Mutating a minibinder against an allophanate hydrolase-related protein

The surface this binder covered ran from a proline-rich loop, across a second loop and a short helix bearing a tryptophan, to a helix near the end of the chain. It belonged to an allophanate hydrolase-related protein from Rhodoferax sp., and the sequence used may be just one domain of it. The 63-residue minibinder laid two helices over this site. Every structure and every effect on binding described here was computed, not measured.

Target sequence: VPTVGATAHAPHRLPAAMPDTAAFPSGLVRVAVCGAHLSGLPLNWQLTQREARLVQSTHSAPCYQLFALPGGPPYRPGMLRVAEGGAAIELEVWELSAQNFGSFVAAIPAPLGIGSVELTDGSQVQGFVCEAYATSLAKDISHLGGWRAYLRSIASNTARA

Starting binder: NNSFEEDFDYIYEMAYQIAEAMFEPIYKEYKDEITEEEAAEIYQALFELMRKLLILLYLQIHQ

Here is the predicted structure of the unmutated complex.
């Protein structure tokens, strides 16, 4: 929609250099994932169908808790930043277009969302975070260091049973 | 010769690849008729079924 002629009283009445409403930039955005979207896990297709590419396998700063959220399938963790007593959590950083990032984020169910995640090298990236209210009924799996390690632990217990 | 962790990682990779092969063509044909959350439920269920079958085969081979 052209911005020429829009007024501040109504968006279509003033000539404006730029609209006040959000526009989807064409650049690339990075997103950190910690759970079912990891490569080789069952929601990774949500990234690859959006032409995302893996750019980094890394860990969060040691300031996060990880929880196995109730519910599913699909089964998902929740990652929560904490002031003390956190761990470094296994992450992958994926890169995709801003438009595809928008549709990816729109598909995220509560209690998950996207917020700023600190990586082990001190940099910040958008990534999955969990609202605190959801963690009170969830198993704390932070000591395992990541979702893959958790999945291995429950699969190993099944194999031994 | 594989480590214990490598065996389970391999099972997960195979389960994902099988589930994807089974569902991706169906999802692409019907993607306008189901939500992504509905597709995610189906993907996870297929993945879990395949993972469980592969674990049983693993136990049979290693007993």
């Amino acid at each position: 929609v052209p911005t020429v002629g829009a007024t501040a009283h109504a968006p279509h009445r003033l000539p404006a250099a730029m609209p006040d409403t959000a526009a989807f930039p064409s650049g690339l955005v990075r997103v950190a994932v910690c759970g079912a979207h990891l490569s080789g896990l069952p929601l990774n297709w949500q990234l690859t169908q959006r032409e995302a590419r893996l750019v980094q396998s890394t860990h969060s700063a040691p300031c996060y808790q990880l929880f196995a959220l109730p519910g599913g399938p699909p089964y998902r963790p929740g990652m929560l930043r904490v002031a003390e007593g956190g761990a470094a959590i296994e992450l992958e950083v994926w890169e995709l277009s801003a438009q595809n990032f928008g549709s990816f984020v729109a598909a995220i169910p509560a209690p998950l969302g996207i917020g700023s995640v600190e990586l082990t090298d001190g940099s910040q990236v958008q990534g999955f975070v969990c609202e605190a209210y959801a963690t009170s009924l969830a198993k704390d799996i932070s000591h395992l260091g990541g979702w893959r390690a958790y999945l291995r632990s429950i699969a190993s217990n099944t194999a031994r049973a | 010769n594989n480590s214990f962790e490598e065996d389970f990682d391999y099972i997960y990779e195979m389960a994902y690849q099988i589930a994807e092969a089974m569902f991706e063509p169906i999802y692409k044909e019907y993607k306008d008729e189901i939500t992504e959350e509905e597709a995610a439920e189906i993907y996870q269920a297929l993945f879990e079924l395949m993972r469980k079958l592969l674990i049983l085969l693993y136990l049979q081979i290693h007993q």

At the outset, the binder's first helix reached from the target's late helix, around R152 and A155, to target W45. Its second helix also met W45, along with target P42 and the loop from P73 to R76. Each design was made from the best one so far, called the template, and compared with it.

The first design carried F8L, in the binder's first helix, where the phenylalanine had rested against target A155 and A159. It ranked lower, and the template stayed as it was. The variant could not be placed on the target with confidence, so no contacts were available to explain the drop.

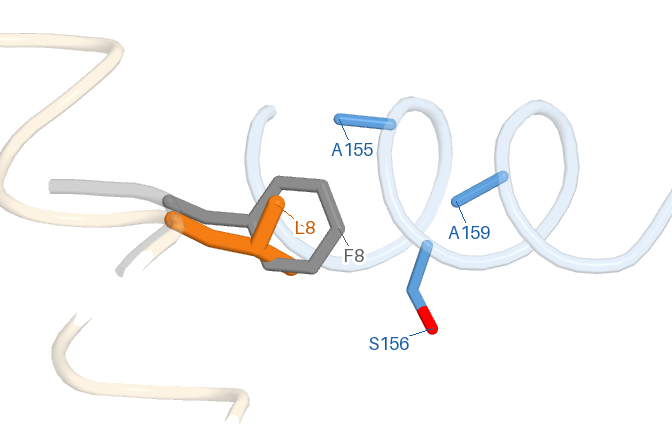
F8L laid onto the template's pose near target A155, S156 and A159, with the old side chain gray, the new one orange and target residues blue. Here and below, any dashes link polar atoms that lie close in one sampled model; the text counts only contacts that most of the models share.

The next design combined E13N, Y16G and E36D. In the first helix, E13 had grazed target S39 and G40, while Y16 had covered target G40, L41 and P42 and hydrogen-bonded to the W45 backbone. In the second, E36 had leaned on target W45, hydrogen-bonded to Q46 and Q49, and formed a salt bridge with R50. Predicted binding was greatly reduced, and no reliable pose emerged. Removing the tyrosine ring or shortening the acid could each have been costly, but the mutations' effects could not be separated.

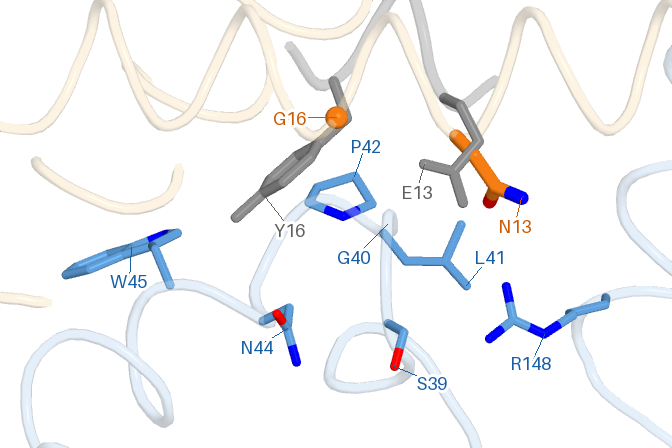
Y16G and E13N beside target S39, G40, L41, P42 and W45.

E36Y changed only the glutamate that had engaged target W45, Q46, Q49 and R50. This design ranked far lower, with its position on the target uncertain. Tyrosine is bulky and uncharged, and probably could not stand in for a carboxylate among those glutamines and the arginine.

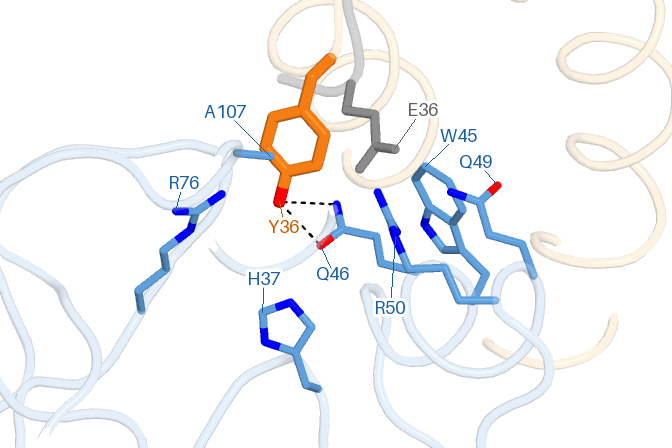
E36Y among target W45, Q46, Q49 and R50.

E5D shortened a first-helix glutamate that had lain against target R152. The design was predicted to bind more weakly. The aspartate kept the charge but held no lasting contact with the target, which suggested that reach mattered in this template.

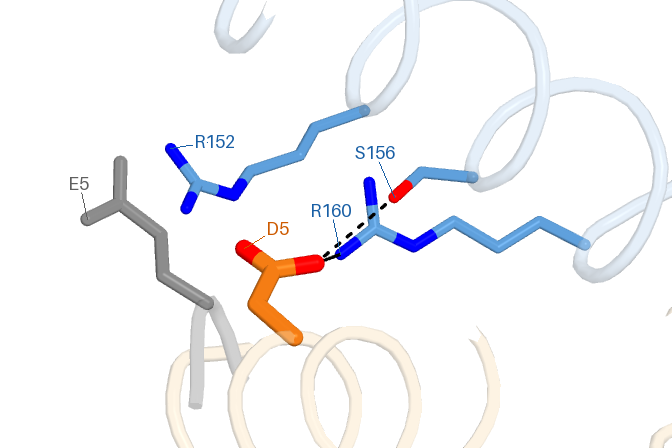
E5D near target R152, S156 and R160.

In the second helix, F47W enlarged an aromatic residue that had sat on target P42. Predicted binding improved, and this design became the template. The tryptophan kept that contact and added a hydrogen bond to the backbone of target G40. Elsewhere, binder E36 settled against target Q46, while binder Y16 and A40 eased away from target P42 and P74, respectively. The likely advantage was the indole NH, a hydrogen-bond donor that phenylalanine lacks.

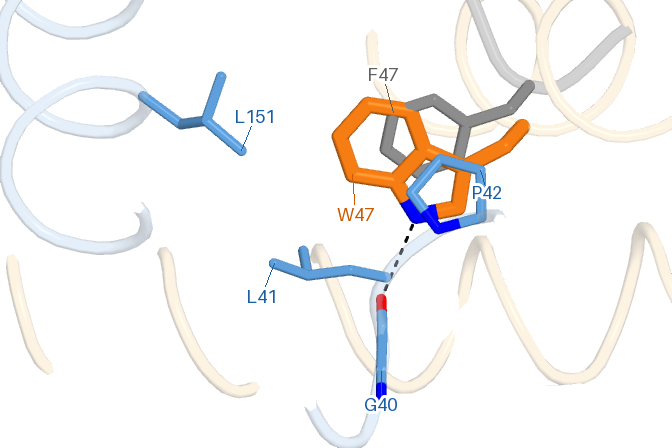
F47W beside target G40, L41, P42 and L151.

Y27L, E36R and A40V came together. Binder Y27 had touched target W45, binder E36 had held its polar network with Q46, Q49 and R50, and binder A40 had only brushed target L43, W45 and P74. The combination was expected to hurt badly and was dropped. It gave no dependable pose. An arginine facing target R50 plausibly turned attraction into repulsion, though the other mutations may have contributed.

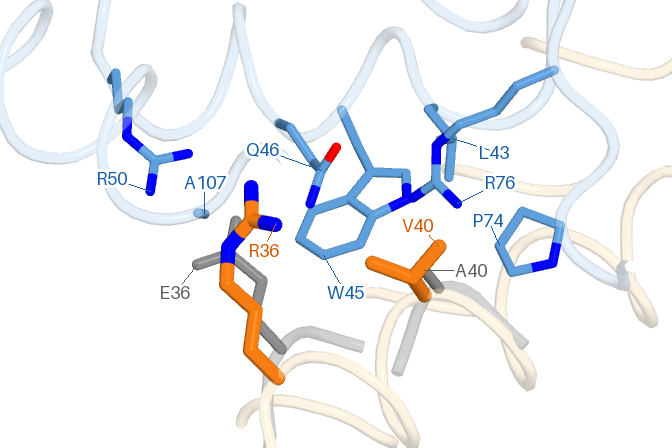
E36R and A40V laid onto the template's pose, with target L43, W45, Q46, R50 and P74.

A39I put a branched side chain in place of a second-helix alanine that had nestled against target W45. It ranked far below the template. The isoleucine still met W45, but binder Y27 left that ring and hydrogen-bonded to target Q49. Binder E13 also lost a hydrogen bond to target G40, and binder E36 its packing against Q46. The extra bulk seemed to disturb a close fit around the tryptophan.

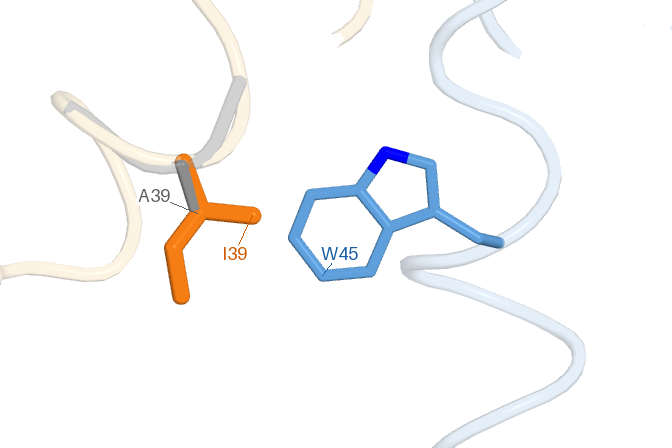
A39I next to target W45.

Near the end of the second helix, L59H replaced a leucine that only skimmed target A159 in this template. Predicted binding was essentially unchanged, so the leucine stayed. The histidine sat more firmly on A159 while binder F4 lost contact with it, perhaps an even trade.

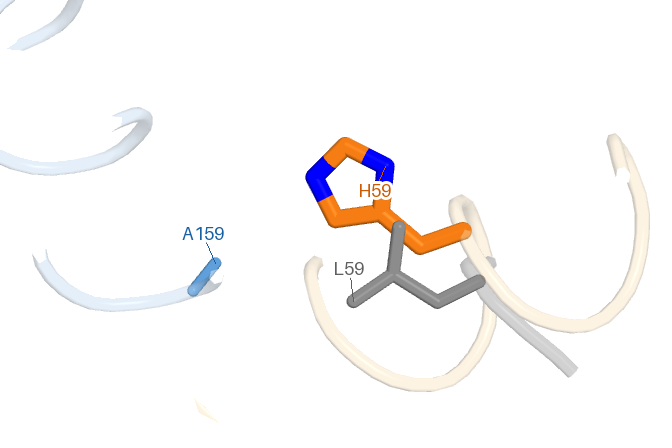
L59H next to target A159.

F8L was then made in the template containing W47, where the binder's phenylalanine lay against target R152 and A155. The design was predicted to bind more tightly, and the mutation was carried forward. Leucine touched the same residues, so the contacts did not explain the gain. Only F47W distinguished this background from the one in which F8L had ranked lower, and it may have seated the binder in a way that suited the smaller side chain.

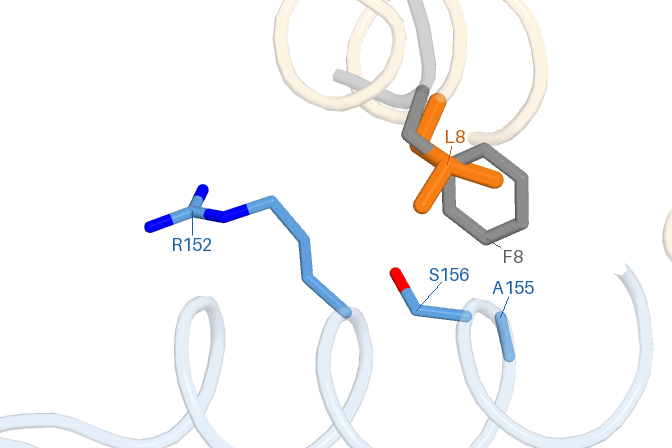
F8L beside target R152, A155 and S156.

E36I swapped the acid contacting target W45, Q46, Q49 and R50 for a hydrocarbon side chain. Predicted binding fell sharply, and the binder had no trustworthy placement. Isoleucine's side chain can form neither hydrogen bonds nor a salt bridge. Together with E36Y, the result pointed to a need for the glutamate's polar interactions.

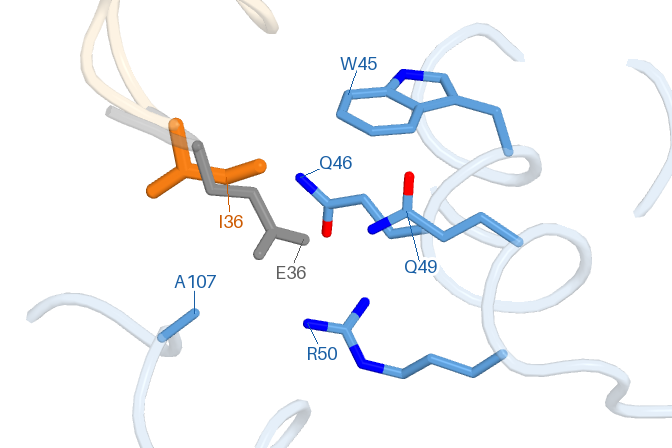
E36I among target W45, Q46, Q49 and R50.

W47Y altered the binder tryptophan that had covered target L41 and P42 and hydrogen-bonded to the G40 backbone. The design ranked far lower. Tyrosine retained only the P42 contact. Binder E5 and L8 also came off target R152, and L8 traded target A155 for S156, while binder Y16 and A40 picked up target P42 and L43. Tyrosine can donate a hydrogen bond too, but its hydroxyl was probably in the wrong place to replace the indole NH.

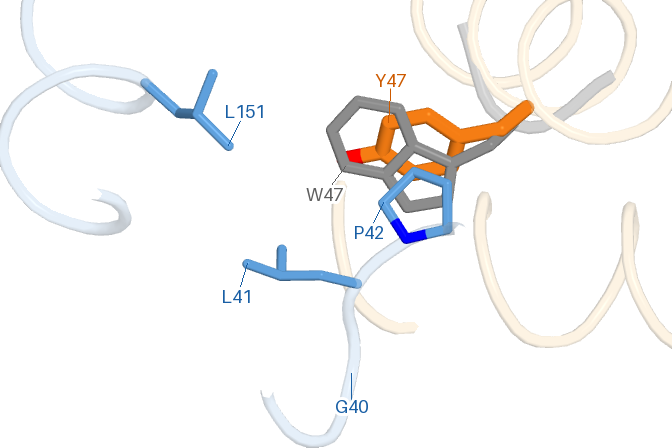
W47Y beside target G40, L41, P42 and L151.

I55K introduced a charge into the second helix, where isoleucine had made glancing contact with target A155. This design was predicted to bind much worse. Yet the lysine hydrogen-bonded to the A155 backbone and lay against target A159, which binder L59 no longer touched, and binder Y16 regained target P42. These changes did not account for so large a loss. One possibility was that a positive charge sat poorly among mostly nonpolar neighbours.

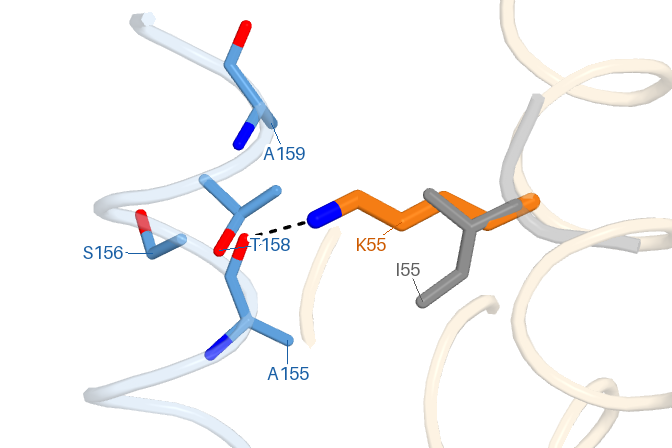
I55K near target A155, S156, T158 and A159.

Y12F removed the hydroxyl from a first-helix tyrosine that had contacted target L41 and L151 and hydrogen-bonded to the L151 backbone. It ranked higher and became the template. The phenylalanine gave up the hydrogen bond, kept both leucines and also reached target R148 and R152. Without a hydroxyl to accommodate, the ring may have settled more comfortably against the leucines and the arginines' carbon chains.

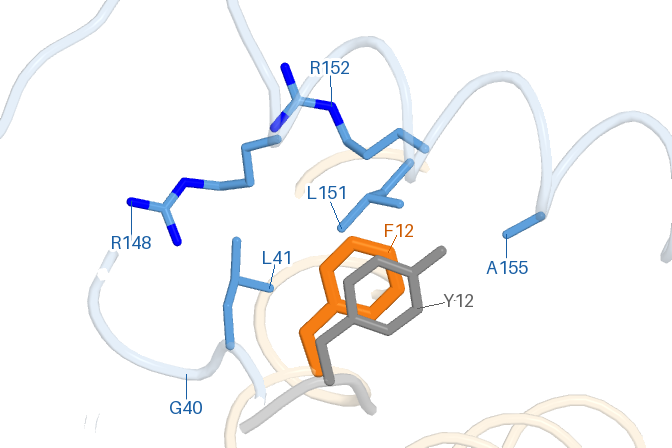
Y12F among target L41, R148, L151 and R152.

At the start of the first helix, F4R replaced a ring that had rested on target S156. The ranking hardly moved, and the mutation was not kept. Arginine made only faint contact with target S156, A159 and R160. Binder I55 gained contact with A159 as binder L8 lost A155, suggesting that this edge of the interface could rearrange at little cost.

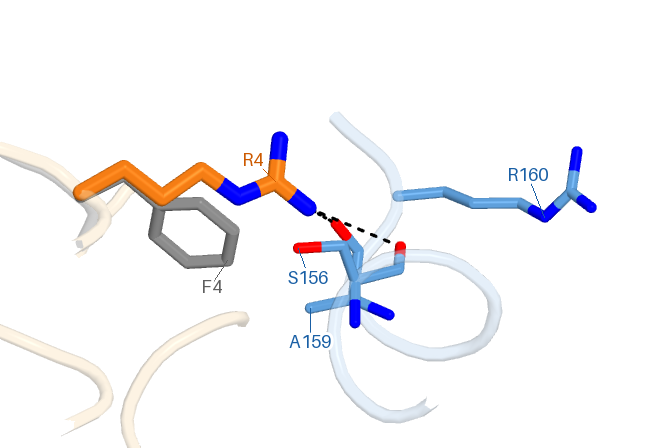
F4R near target S156, A159 and R160.

Another design brought together E24D in the first helix with A40S and Y43M in the second. E24 had had no consistent partner, A40 had lightly touched target L43, W45 and P74, and Y43 had lain against target W45. Predicted binding improved, and all three entered the template. D24 hydrogen-bonded to target Q49, S40 touched target L43 and hydrogen-bonded to W45, and M43 spanned target P42 and W45. Binder F23 and Y16 gained contact with W45 and P42, respectively, while binder F12 lost target R148. A fuller enclosure of W45 was a plausible reason, but no single mutation could be credited.

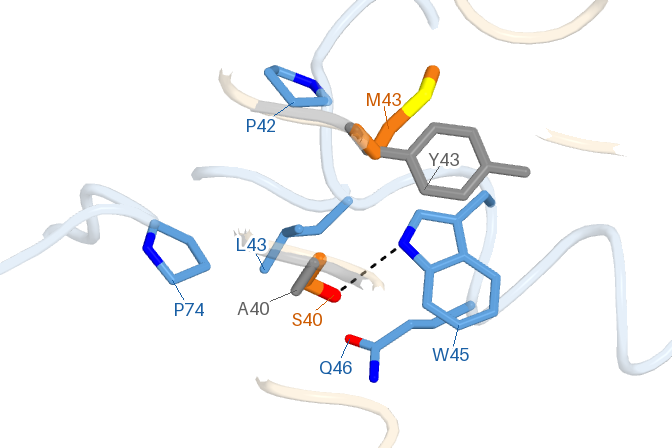
A40S and Y43M around target P42, L43, W45, Q46 and P74.

E20K reversed the charge of a first-helix residue that had just reached target T48. The design was predicted to bind about as well as the template, which was retained. The lysine lay against target W45, while binder Y16 lost target P42. The position appeared to tolerate either charge.

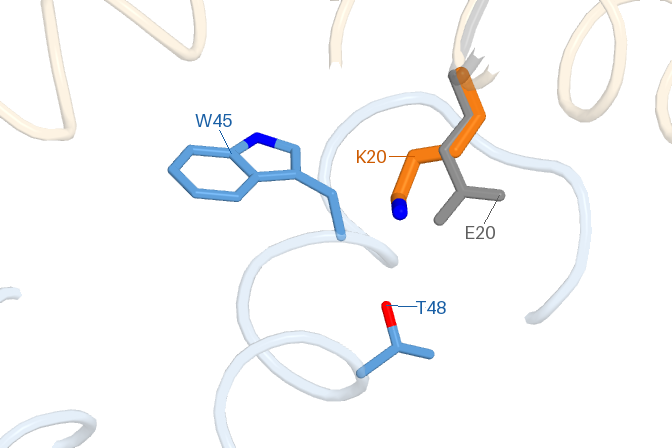
E20K beside target W45 and T48.

E5D was made again in the current template, where the binder's glutamate still leaned on target R152. It was expected neither to help nor to hurt, and E5 stayed. This time the aspartate held on to R152, and binder F12 regained target R148. Keeping the R152 contact may explain why the shorter acid was tolerated here but not earlier.

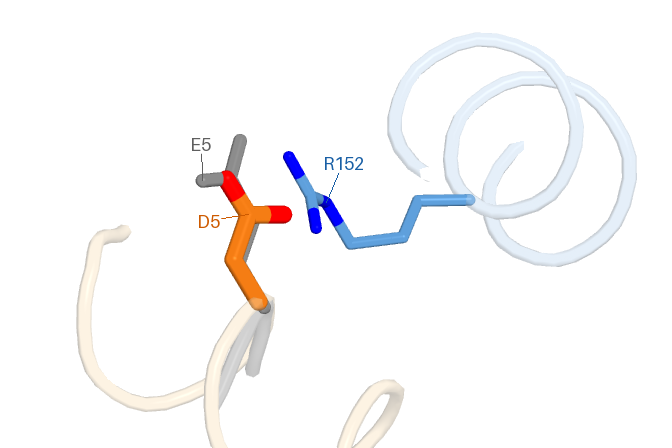
E5D next to target R152.

The best design overall carried F8L, Y12F, E24D, A40S, Y43M and F47W. It ranked far higher than the starting binder, and its interface was predicted with confidence.

Final binder: NNSFEEDLDYIFEMAYQIAEAMFDPIYKEYKDEITEEEASEIMQALWELMRKLLILLYLQIHQ

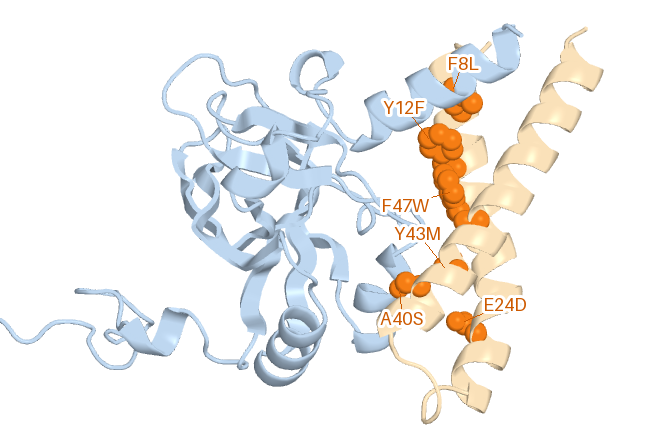
The whole final complex, with the target pale blue, the binder pale orange and the side chains that differ from the start as orange spheres.

Taken together, the predictions favored a binder that surrounded target W45 without crowding it. In the best design, binder F23, Y27, A39, S40 and M43 lined that ring and D24 reached target Q49, though D24, S40 and M43 were tested only as a group. Glutamate was strongly favored at binder position 36, facing target Q46 and R50, and every design that replaced it ranked far lower.

Along the target loop from G40 to P42, the predictions favored tryptophan at binder position 47, with its backbone hydrogen bond, and phenylalanine at 12, bridging to target L151. Binder Y16 covered the same loop but was never changed alone. Binder E37 and Q44 held the proline-rich loop and binder D9 paired with target R152, all untested. Against the target's late helix, leucine was preferred at binder position 8 only once W47 was present, and glutamate was the safer acid at 5. Positions 4, 20 and 59 tolerated the mutations tried. The changes to avoid, by these predictions, were losing the binder's E36, adding bulk at 39, putting tyrosine at 47 and placing lysine at 55.